Q: The target is a SnoaL-like domain-containing protein from Endozoicomonas, with this sequence: MPLTNLDAFFLKYADYHKRADALGLMTQFTERAVFWEACGSDLQGKEEIHGWYRFMFSRWEIDNMEYDLAAEMVREDLVCCACYWNVRCSEKGSEQGMRNVIVRSSYALRTVDEGLKIWHLHSGV

The starting minibinder is: DEEIFAESFYVYLVLKSAFRQAKLSGSLSEETVKEIKKALKLMFSELKKNLKDGSPIDIERFMKYMRRVIELFSQ

A: All structures and effects here come from computational predictions of the binding interface, not from measurements.

Q: What do Glu2Asp, Ala6Asn and Phe9Gly do in the binder's first helix?

A: The candidate scores far below the starting template and has no reliable pose. Phe9 lay against the target's Gly51, Trp52 and Phe55, Ala6 against its Phe55, and Glu2 formed a salt bridge with its Arg54. Glycine removes the ring and favors helices poorly, making it a plausible culprit.

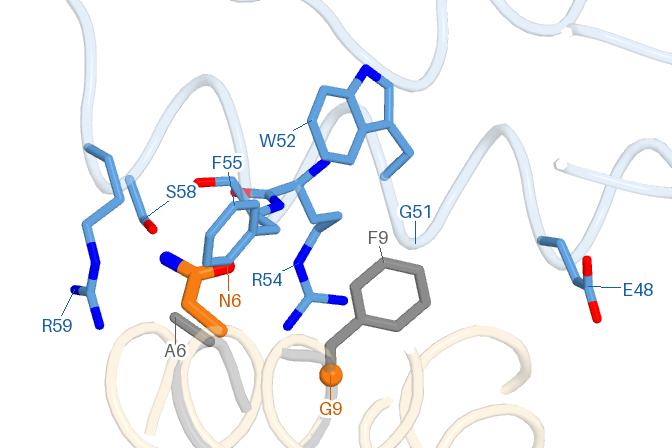
Phe9Gly and Ala6Asn overlaid on the template's pose near target Trp52 and Phe55, with old side chains gray, new ones orange and target residues blue. Dashes in these pictures mark polar contacts in a single prediction; the discussion ignores those that don't recur across predictions.

Q: And Ala6Ser with Tyr10Phe?

A: The calculation strongly disfavors them, leaving the binder's placement uncertain. Both original residues touched the target's Phe55. The contacts don't explain why adding one hydroxyl and removing another costs so much.

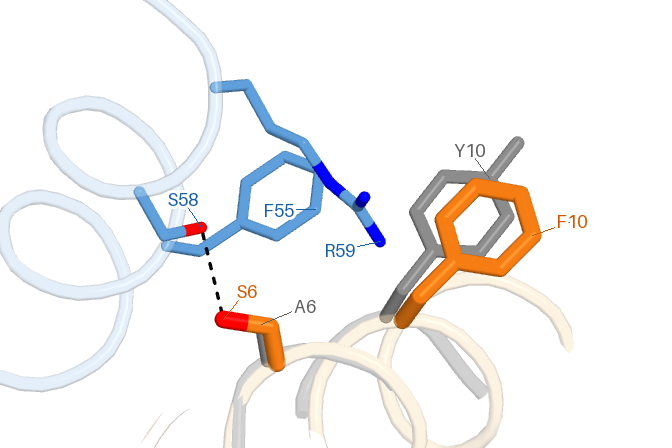
Ala6Ser and Tyr10Phe beside target Phe55, Ser58 and Arg59.

Q: How about Phe5Arg and Phe44Leu?

A: Predicted binding is much weaker, with no dependable pose. Phe5 covered the target's Gly51 and Arg54, while Phe44, in the binder's second helix, rested against target Glu47 and Glu48. Both flat rings may be hard to replace.

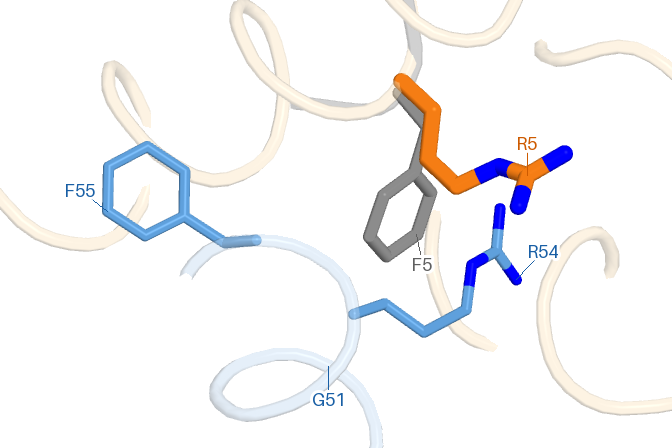
Phe5Arg overlaid on the template's pose, near target Gly51 and Arg54.

Q: What comes of Tyr10Glu and Ser17Asn?

A: This candidate comes out ahead in the prediction and becomes the template. Glu10 touches the target's Phe55 as tyrosine did, and neither residue at binder position 17 holds a lasting contact. The contacts leave the gain unexplained.

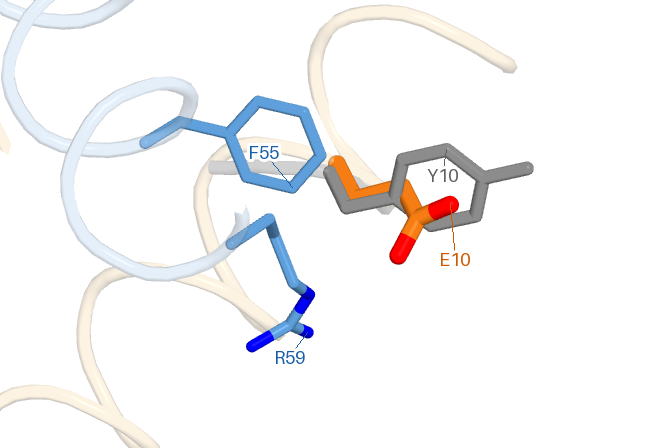
Tyr10Glu beside target Phe55 and Arg59.

Q: How do Phe9Ile and Leu51Gln fare?

A: They score far below the template, and no trustworthy pose emerges. Isoleucine lacks the ring that met the target's Trp52 and Phe55. Glutamine puts a polar group where leucine fitted against target His50, Gly51 and Arg54. Either could loosen the packing around that glycine.

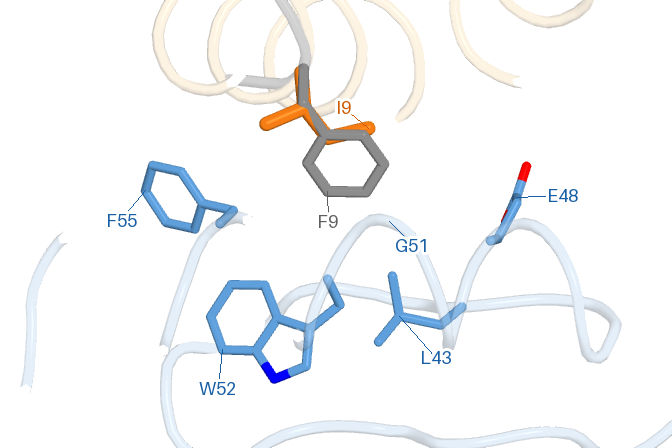
Phe9Ile overlaid on the template's pose, near target Gly51, Trp52 and Phe55.

Q: What about Tyr12Trp and Lys48Leu?

A: Predicted binding is stronger, so both enter the template. Trp12 leans on the target's Glu48 in place of tyrosine's hydrogen bond. Leu48 still touches target Glu47 but gives up lysine's salt bridge. Elsewhere, Glu10 gains a salt bridge to target Arg59 and Asn17 a hydrogen bond to target Ser41, though Lys16 no longer lies against target Glu48. Nonpolar groups may suit the stems of these glutamates.

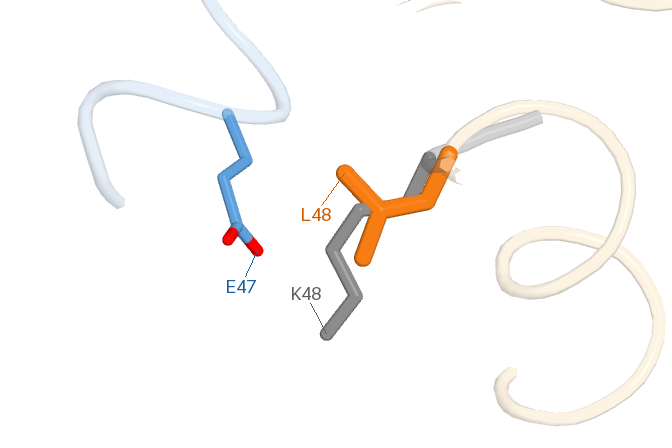
Lys48Leu beside target Glu47.

Q: What happens with Arg20Ser and Phe44Ile?

A: The pair is disfavored by the calculation. Arg20's salt bridge to the target's Asp42 disappears, as does Phe44's contact with target Glu47 and Glu48. Both replacements seem too short to reach. Binder Leu13 also shifts from target Ser41 to Phe55.

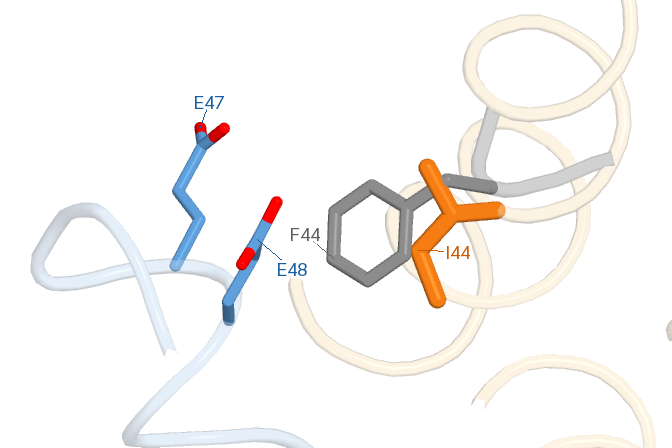
Phe44Ile near target Glu47 and Glu48.

Q: And Arg20His with Phe44Ile?

A: That falls far behind the template in the prediction. Again neither position holds the target, and the binder's Leu13 and Asn17 both lose packing with target Ser41. Since the isoleucine is shared, histidine appears a poorer choice here than serine.

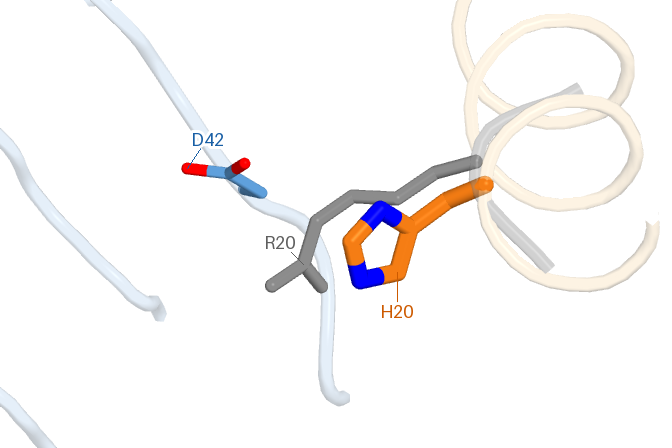
Arg20His near target Asp42.

Q: Where do Phe5Tyr and Arg20Pro land?

A: Far below the template, without a settled pose. Proline cannot pair with the target's Asp42 and tends to break helices. Tyrosine adds a hydroxyl to the ring over target Gly51, but its own effect can't be separated.

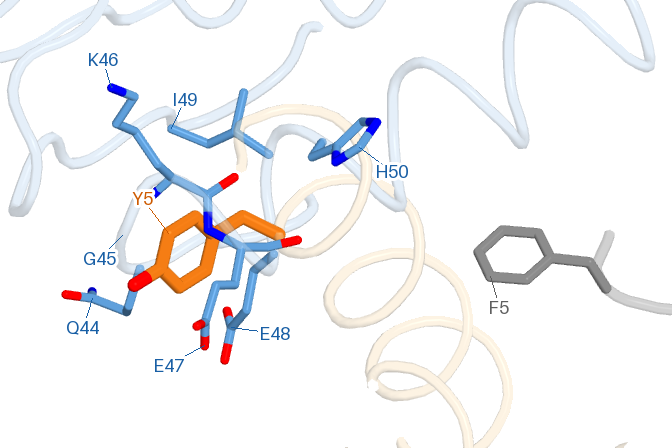
Phe5Tyr overlaid on the template's pose, with target residues Gln44 through His50.

Q: What follows from Phe9Asn and Leu51Ile?

A: Predicted binding weakens sharply, and the pose is unreliable. Asparagine removes the ring beside the target's Trp52 and Phe55. Isoleucine branches nearer the backbone than leucine, which may spoil the fit against target His50 and Gly51.

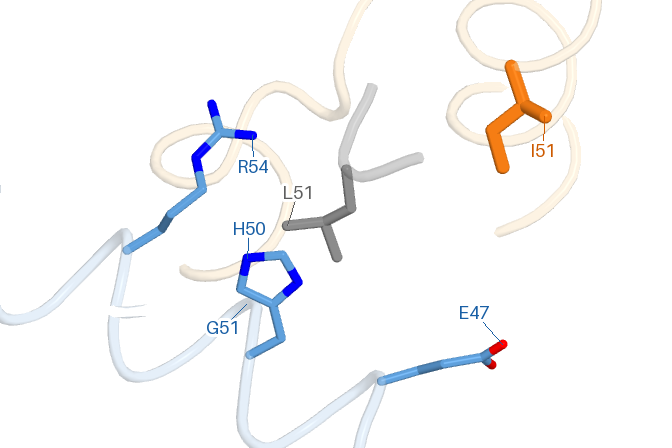
Leu51Ile overlaid on the template's pose, near target His50, Gly51 and Arg54.

Q: How do Glu2His and Ala6Asn compare?

A: They score below the template. Asn6 meets the target's Phe55 more fully than alanine and hydrogen-bonds to its Ser58. However, His2 only grazes target Arg54, and binder Glu3 loses its salt bridge to target Arg59. Losing both charge pairs probably outweighs the new contacts.

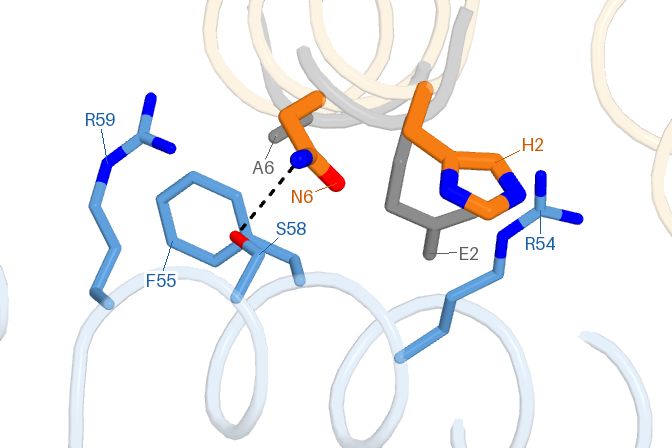
Ala6Asn and Glu2His near target Arg54, Phe55, Ser58 and Arg59.

Q: What about Leu13Val, Asn17Ser and Lys38Glu?

A: The calculation disfavors this candidate. Leu13 and Asn17 both met the target's Ser41, whereas the shorter valine just brushes it and serine loses touch. That probably matters more than binder position 38, which has no stable target contact either way.

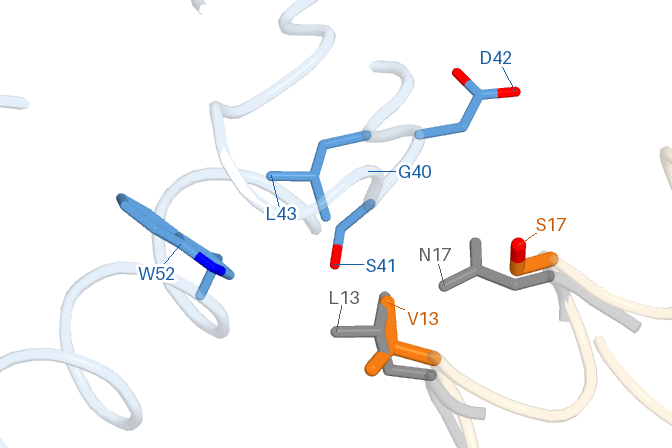
Leu13Val and Asn17Ser near target Ser41, Asp42 and Leu43.

Q: And Glu2Gln, Arg20Leu and Leu48Phe?

A: They come out behind in the prediction. Gln2 hydrogen-bonds to the target's Arg54, Leu20 touches its Asp42, and Phe48 meets its Glu47 as leucine did. The salt bridges at binder positions 2 and 20 are gone, suggesting that charge matters beyond mere contact.

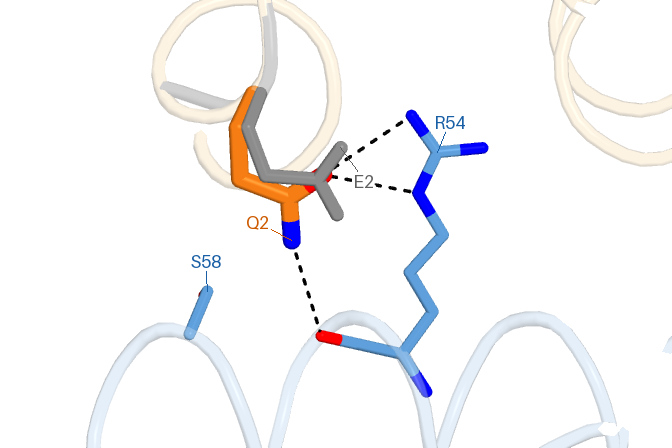
Glu2Gln beside target Arg54 and Ser58.

Q: What do Phe9Tyr, Glu10Tyr and Leu13Asn do?

A: They score above the template and are carried forward together. Tyr9 keeps the ring contacts and adds hydrogen bonds to the target at the Glu48 backbone and Trp52. Asn13 hydrogen-bonds to target Ser41, while Asn17 leaves that serine and joins Arg20 in bonding to the target's Asp42 backbone. These bonds plausibly outweigh two lost salt bridges: Lys16 to target Glu48, and Glu10 to target Arg59. The restored Tyr10 still touches target Phe55.

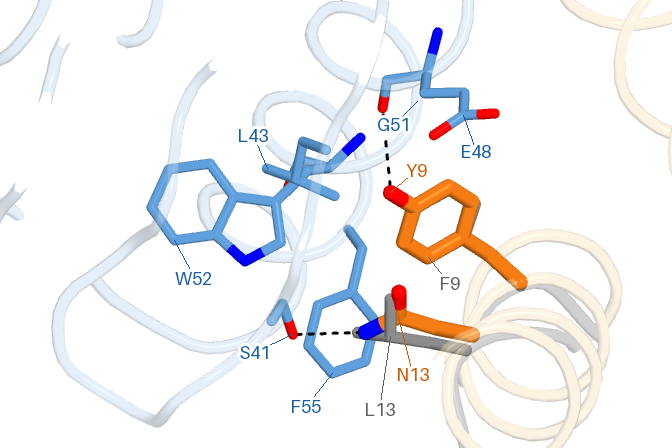
Phe9Tyr and Leu13Asn near target Ser41, Glu48, Trp52 and Phe55.

Q: How do Lys38Glu and Asn50Asp fare?

A: The calculation disfavors them heavily and cannot place the binder with confidence. Asn50 hydrogen-bonded to the target's Arg54, and Lys38 had no regular target contact. Aspartate might be expected to suit arginine, so the contacts don't explain this.

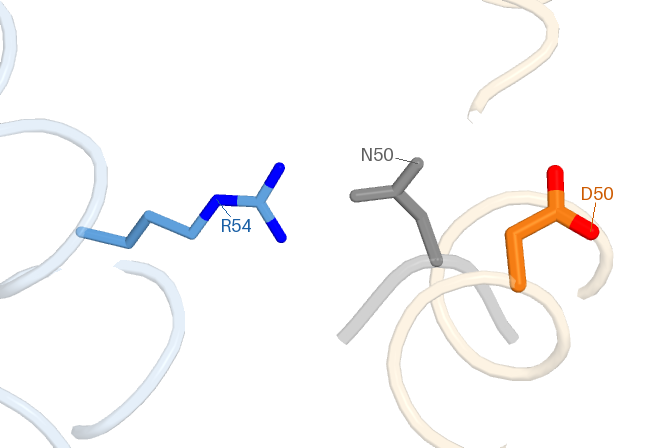
Asn50Asp overlaid on the template's pose, near target Arg54.

Q: And Phe5Leu with Arg20Gln?

A: Predicted binding is far weaker, with no credible pose. Leucine removes the flat ring over the target's Gly51 and Arg54. In this template Arg20 bonds to the target's Asp42 backbone, touches its Gln44 and forms a salt bridge with its Glu48, which neutral glutamine cannot do.

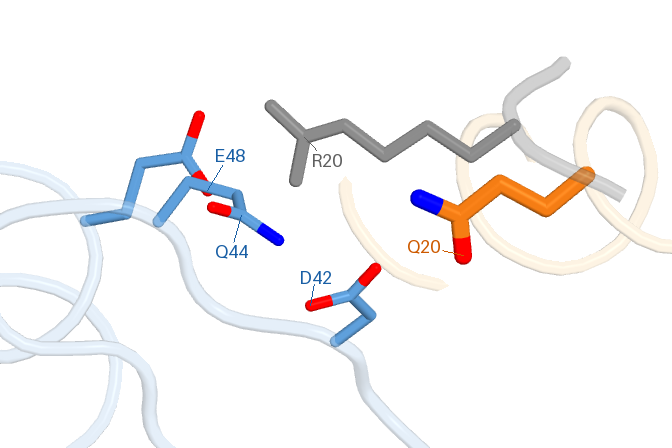
Arg20Gln near target Asp42, Gln44 and Glu48.

Q: Which design is best overall?

A: The template carrying Phe9Tyr, Tyr12Trp, Leu13Asn, Ser17Asn and Lys48Leu, with position 10 back to tyrosine. It scores far above the start, and its interface is confidently predicted. Its sequence is: DEEIFAESYYVWNVLKNAFRQAKLSGSLSEETVKEIKKALKLMFSELLKNLKDGSPIDIERFMKYMRRVIELFSQ

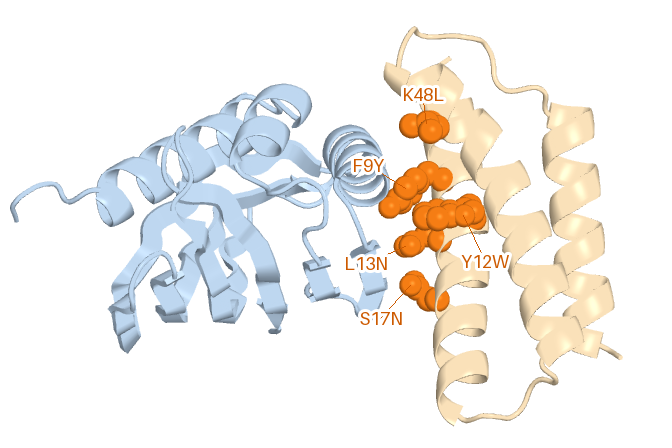
The final complex, with the target pale blue, the binder pale orange and side chains that differ from the start as orange spheres.

Q: What does this target want from a binder?

A: The predictions favor covering the target helix around Gly51, Trp52 and Phe55 with the binder's Phe5, Tyr9 and Leu51, flanked by Ala6 and Tyr10. Bulky, largely nonpolar Trp12, Phe44 and Leu48 suit the target's Glu47 and Glu48.

Around that core, they favor polar partners: Glu2 and Asn50 for target Arg54, Glu3 for target Arg59, and Asn13, Lys16 and Asn17 for the target strand at Ser41 and Asp42. Binder position 20 appears to need arginine's reach and charge.

They disfavor candidates that lose the rings at binder positions 5, 9 or 44, replace Leu51, or remove the charge at 2 or 20. Because mutations always came in groups, each single preference remains an inference.